Nanobody mutations against a DUF3572 domain-containing protein

An arginine in a short helix was the most distinctive residue of the site on this target, a DUF3572 domain-containing protein from Pseudomonadota. The starting nanobody met it with both CDR1 and CDR3, through side chains and backbone alike. All structures and binding changes described here were computed, and none was observed experimentally.

Target sequence: MRDRDSNEDAEALALRALVWTLVEPDRAMRLLSVTGLEPHDLRARASDPTVLSAALGFLENHEPDLIACAESLGVKPEALVRAHAKLDQGEFEA

Starting nanobody: QVQLVESGGGLVQPGRSLRLSCAASGYTISGYLMAWYRQAPGKQRELVASIVEETLIYYADSVKGRFTISRDNGKNTVYLQMNSLKPEDTAVYYCNVILDDYWGQGTQVTVSS

Folding the sequences together gives this model.
Amino acid sequence: MRDRDSNEDAEALALRALVWTLVEPDRAMRLLSVTGLEPHDLRARASDPTVLSAALGFLENHEPDLIACAESLGVKPEALVRAHAKLDQGEFEA
Amino acid sequence: QVQLVESGGGLVQPGRSLRLSCAASGYTISGYLMAWYRQAPGKQRELVASIVEETLIYYADSVKGRFTISRDNGKNTVYLQMNSLKPEDTAVYYCNVILDDYWGQGTQVTVSS
């Protein structure tokens, strides 16, 4: 069964994208600068949907990184955008 | 500060297995993004595998299917099970928390006939 919108995949895909971002030090520093996250947030809260969503938002705001990440992970860029949207739905206050 | 001690390395023949251990002190590793890295002579250190909690896991393509990262929070320890070892796996292996500046001595893994 192919399902392009599975919620169960959003956290896993986002973690893969976060690790891809952190592997290269210059990209990791840009992530911290843009998102306002601290190194402790990435170390201790990597499973937190807010941290994972921030990482995808960082990639989404810089299309060359988004495309490069998607290519490295073997997915379409749209999959990263969908994962971002799914993780943001968990932030709804009500 | 976090103190991490790697162990379990050695000299083995191709196709064999090793299990590396990373014992942490100075804080509990529960919830932290823990990673194994390796550095071969003359090469940059590269990430091999990472884990947060028990199920959010990343592997580098070069080790996927052969290496397994796991954790035992009761022992405050992270493991790397390395199966089907190849000569290109020869390196010093390091355990660390992502983005930490401190590195231990690592543990040498040598895969050679």

Residues are numbered sequentially along each chain, without an antibody scheme. At the start, binder Y32, V97 and L99 lay against that arginine's helix, and binder L33 and L99 formed backbone hydrogen bonds with the arginine itself, R43. CDR2 and framework L47 covered the target helix carrying L15, R16, V19 and V23. Each variant was built on, and compared with, the best design so far. Mutations always refer to the binder.

Together, S30D in CDR1 and L56M in CDR2 were predicted to boost binding greatly. Position 30 had no lasting contact with the target as either residue. M56 kept the leucine's contacts with target L15 and S47 and also reached E11, as a longer, more flexible side chain can. Binder L33 picked up target L15, and binder I98 shifted from target L22 to R43. Methionine offers the more visible explanation, but neither mutation was tested alone. Both were carried forward.

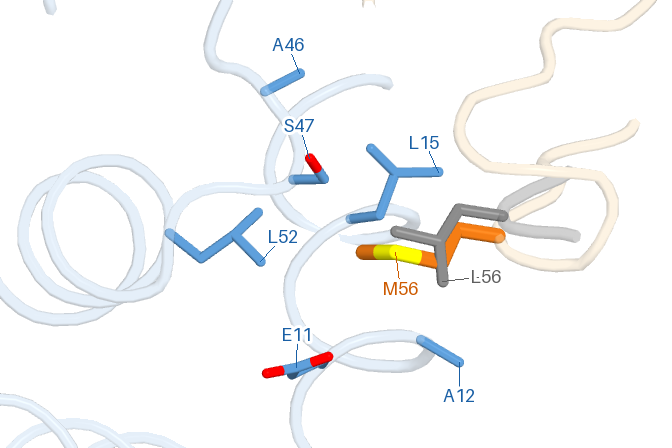
L56M near target E11, L15, S47 and L52, with the old side chain in gray, the new one in orange and target residues in blue. In every panel, a dashed line is a polar contact in that particular model; the description keeps to bonds found in a majority of the models.

E53K, in CDR2, was predicted to improve binding. The glutamate had rested against target S47 and hydrogen-bonded to it, whereas the lysine only grazed it, so the contacts do not explain the gain. The target is acidic overall, and replacing a negative charge with a positive one may have helped at longer range. K53 joined the best design so far.

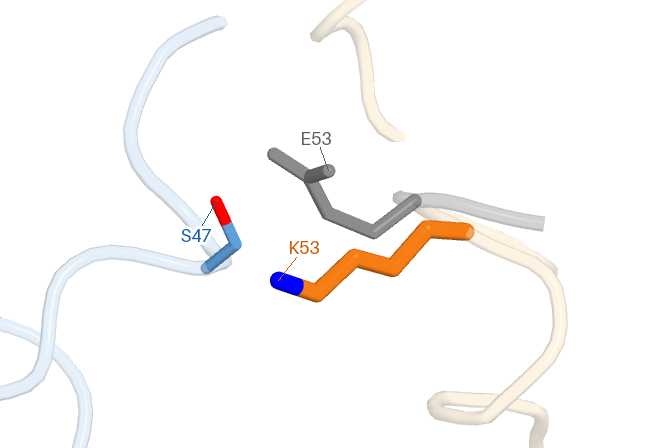
E53K beside target S47.

L99F, in CDR3, was expected to reduce affinity. Leucine sat against target P39 and L42 and made a backbone hydrogen bond to R43. Phenylalanine preserved all of this and added target L22, so no lost contact accounts for the result. A broad, rigid ring may fit this nonpolar spot less comfortably than a branched chain. Leucine stayed.

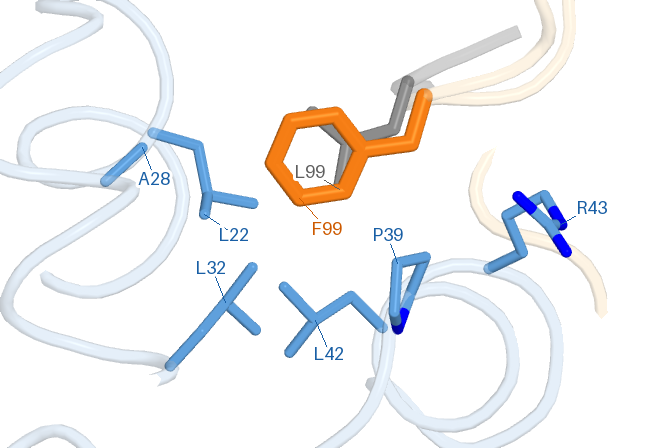
L99F among target L22, P39, L42 and R43.

The pair T55Y and V97Y was expected to enhance affinity. In CDR2, the threonine had only brushed target A12, while Y55 lay along E8 and E11 and hydrogen-bonded to E11. In CDR3, Y97 rested on target R43 as the valine had, and an aromatic ring can offer a broad surface to an arginine. Either change could have supplied the gain, and both were kept.

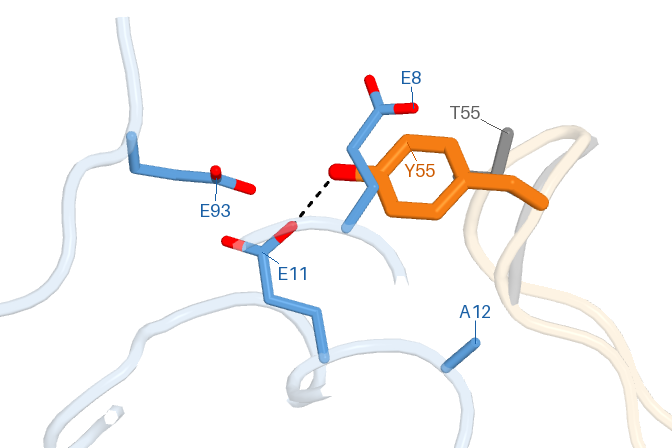
T55Y with target E8, E11 and A12.

Y58P, in CDR2, was predicted to diminish binding sharply. The tyrosine had spread across target R16, V19 and W20, but proline held no stable contact. Binder Y55 and I57 settled against target L15, while binder L33 lost that residue and binder L47 lost target V19. Removing the ring probably cost useful surface, and proline may also have distorted the strand. The mutation was dropped.

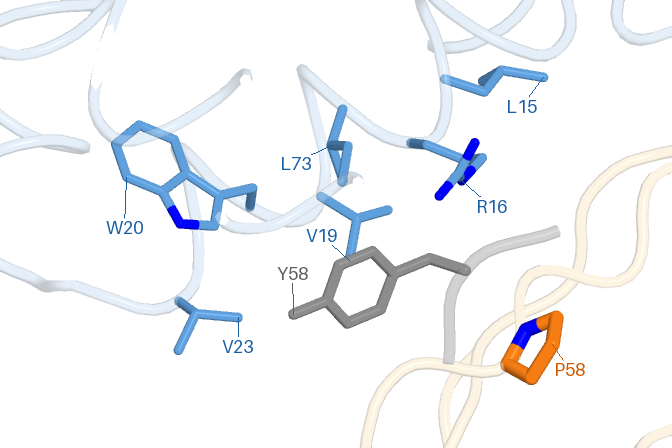
Y58P facing target L15, R16, V19 and W20.

Y58V was predicted to impair binding and was also set aside. Valine touched target L15, R16 and V19 but fell short of W20, and binder V52 lost target L15. The smaller penalty than with proline suggests that a compact hydrophobic side chain did part of the job, while the tyrosine ring covered this helix more fully.

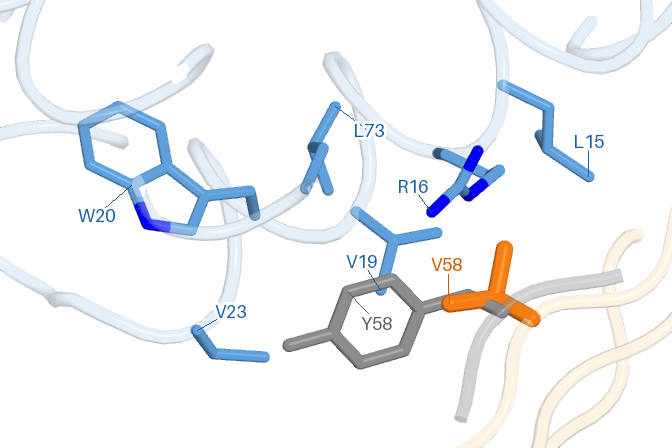
Y58V against target L15, R16, V19 and W20.

With V52N in CDR2, binding was predicted to diminish. The valine had nestled against target L15 and S47, whereas asparagine made only glancing contact with these and A46. Binder M56 also lost a contact it had by then made with target L52. A polar amide is probably a poor partner for the nonpolar side chain of L15, and valine was retained.

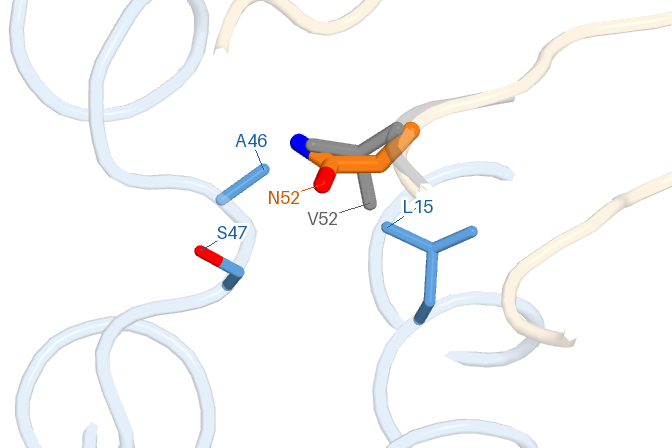
V52N near target L15, A46 and S47.

Combining V52D with Y58V was expected to reduce affinity severely. D52 hydrogen-bonded to target S47 but gave up L15, and V58 reached target L15 and R16 without V19 or W20. Since Y58V alone had done less harm, the aspartate appears to have added to the loss, perhaps because one hydrogen bond could not repay placing a charge beside a leucine. Neither mutation was adopted.

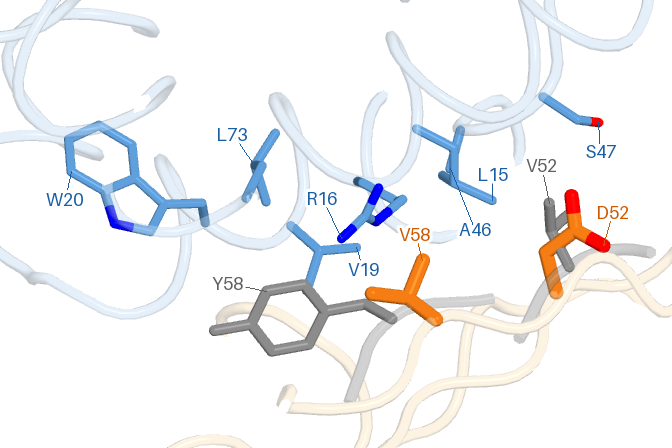
V52D and Y58V with target L15, R16, V19, W20, A46 and S47.

Y32F with Y55G was predicted to leave binding about the same. In CDR1, phenylalanine lay on target R43 and A44 just as tyrosine had, suggesting that the hydroxyl mattered little. G55 merely skimmed target A12, giving up the contacts with E8 and E11, including the hydrogen bond. Unless the mutations offset each other, those contacts were worth less than they appeared. The best design so far remained unchanged.

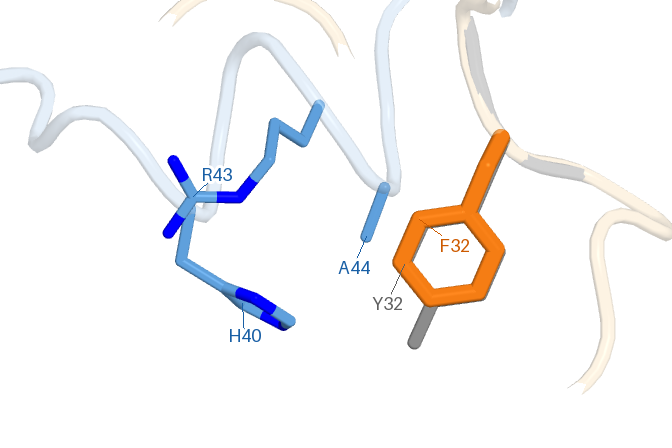
Y32F beside target H40, R43 and A44.

S50P, in CDR2, was predicted to impair binding markedly. Both serine and proline touched target V19, but elsewhere binder L47 lost V19, binder V52 lost target S47, and binder Y55 lost target E8. Proline lacks a backbone NH and restricts the chain, so it may have disturbed the strand that positions these residues. Serine was kept.

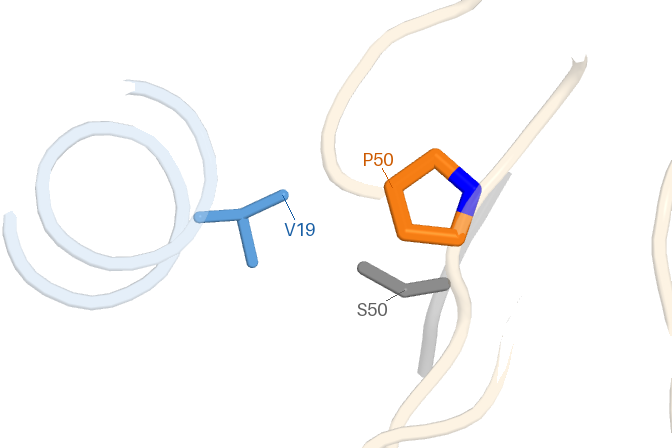
S50P next to target V19.

The mutation K53L was expected to reduce affinity. Leucine lay against target S47, as the lysine did in the best design so far, while binder Y55 lost its side-on contact with target E11 and binder L47 lost target V23. Lysine had now outperformed both an acidic and a neutral residue here, which fits a benefit from positive charge near an acidic target. It remained in place.

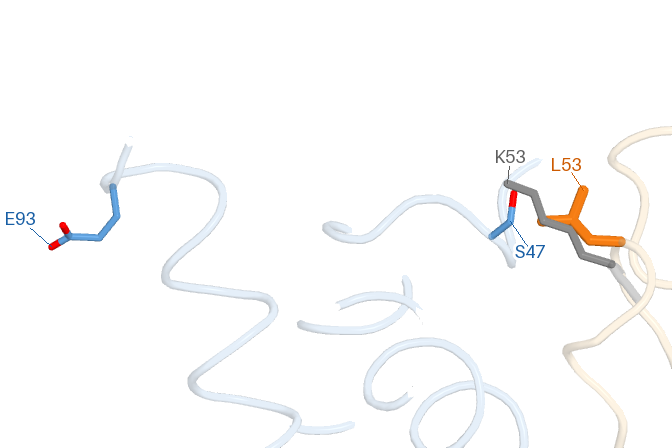
K53L with target S47 and E93.

A variant carrying Y55M and L99F was predicted to diminish binding strongly. M55 moved onto target A12 and L15 and away from the glutamates, while F99 kept the leucine's contacts and added target A28. Binder K53 formed a salt bridge with target E11, but binder L47 lost target V19 and V23. The penalty exceeded that of L99F alone, implicating methionine in this combination. Because glycine had been tolerated at 55, a shifted interface seems a likelier cause than the missing tyrosine. Both mutations were discarded.

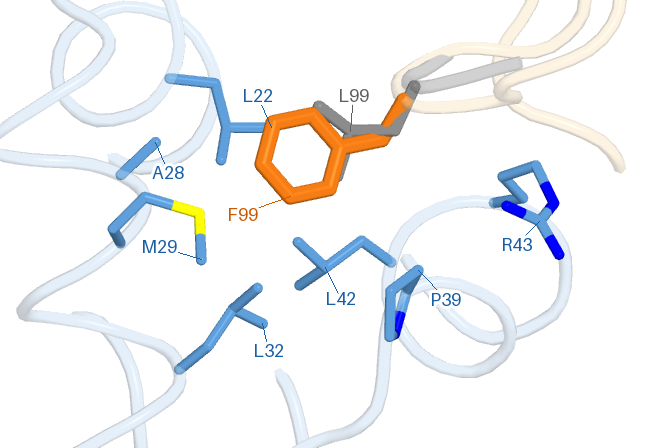
L99F near target A28, P39, L42 and R43.

G31L in CDR1 and I57L in CDR2 were together predicted to impair binding heavily. Position 31 stayed at the fringe of target R43 and A44. L57 pressed against target L15 and V19, where isoleucine had only lightly touched L15 and R16. Meanwhile binder L33, L47 and V52 lost target L15, V19 and S47, respectively. The new leucine may have displaced established contacts, or CDR1 may have needed the flexibility of glycine. Neither change was carried forward.

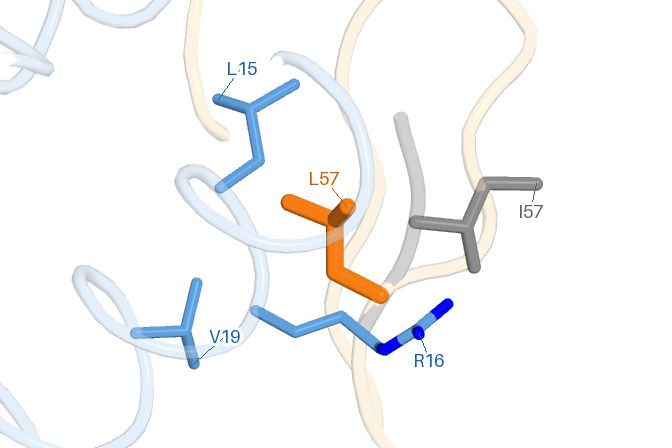
I57L alongside target L15, R16 and V19.

Y55H paired with I98Q was expected to reduce affinity greatly. Binder Y55 had engaged target E8 and E11, and I98 in CDR3 had leaned on target R43. The variant could not be placed reliably on the target, so its contacts offer no explanation. Losing a nonpolar side chain beside R43 is one possible cause, but the mutations were not separated, and both were dropped.

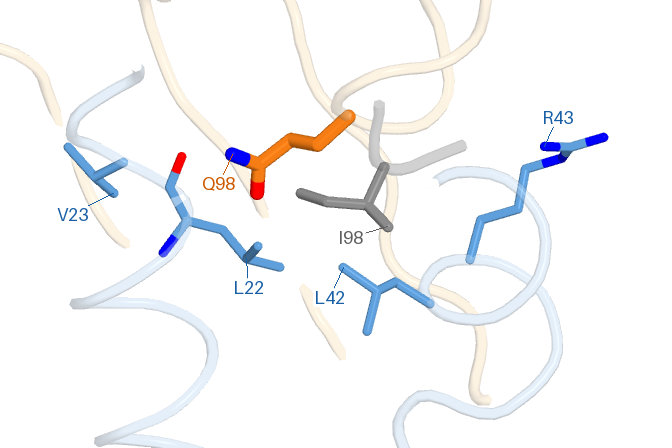
I98Q with target L22, V23, L42 and R43.

For Y55E with L99Y, binding was predicted to diminish. E55 scarcely reached target A12 and no longer met E8 or E11, whose charges would be expected to repel it. Y99 kept the leucine's contacts and added target L22, much as phenylalanine had on its own. Either the extra negative charge or the ring could have been responsible, and the variant was not kept.

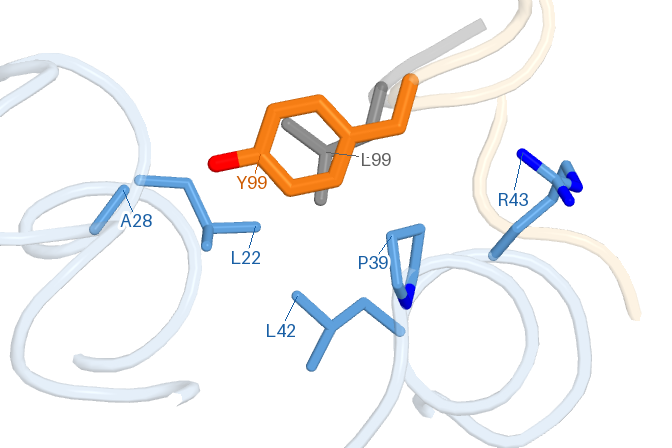
L99Y among target L22, P39, L42 and R43.

Y32H and Y97F together were expected to leave affinity essentially unchanged. H32 still lay against target R43 and A44, and F97 still rested on R43. A flat ring seemed sufficient at each position, with no evident need for a tyrosine hydroxyl. The variant did not replace the best design so far.

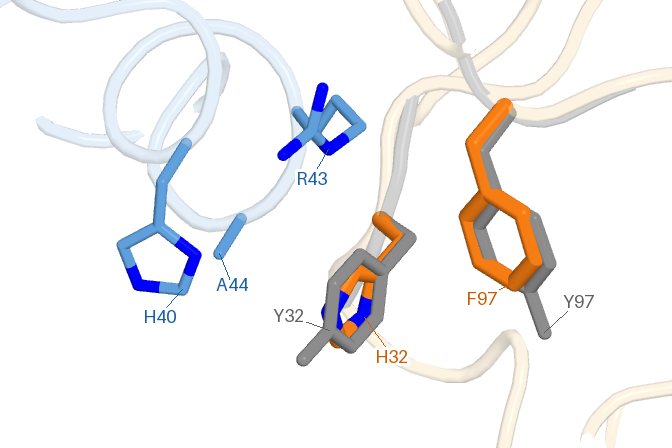
Y32H and Y97F around target H40, R43 and A44.

The best design overall carried S30D, E53K, T55Y, L56M and V97Y. It was predicted to bind far better than the starting nanobody, and its interface was modelled with confidence.

Final nanobody: QVQLVESGGGLVQPGRSLRLSCAASGYTIDGYLMAWYRQAPGKQRELVASIVKEYMIYYADSVKGRFTISRDNGKNTVYLQMNSLKPEDTAVYYCNYILDDYWGQGTQVTVSS

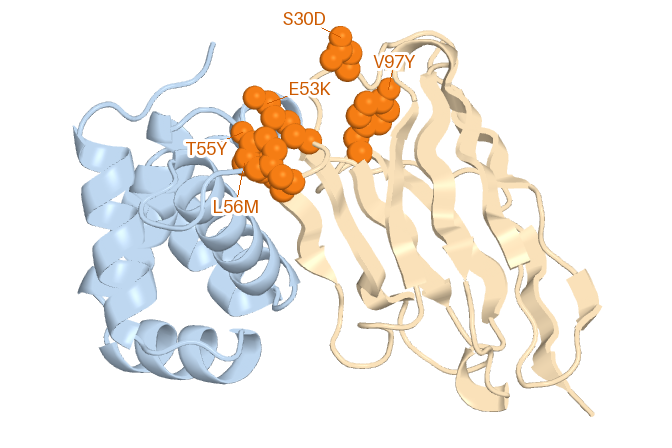
The final complex, with the target in pale blue, the binder in pale orange and side chains that differ from the start as orange spheres.

The predictions favored a binder that surrounded target R43 and covered the helix bearing L15, V19 and W20. Around R43, that meant backbone hydrogen bonds from binder L33 and L99, leucine at 99 against target P39 and L42, isoleucine retained at 98, and rings at 32 and 97, whose exact identity seemed flexible. Along the helix, the favored binder had tyrosine at 58, nonpolar valine at 52, and L47 against target V19 and V23. Lysine was preferred at 53. Methionine at 56 and aspartate at 30 were supported only as a pair, and tyrosine at 55 was compatible without being clearly necessary.

The predictions argued against proline at 50 or 58, a small side chain at 58, polar or acidic residues at 52, and aromatic rings at 99. They also disfavored new contacts that came at the expense of established ones, particularly those of binder L33 and L47 with target L15 and V19.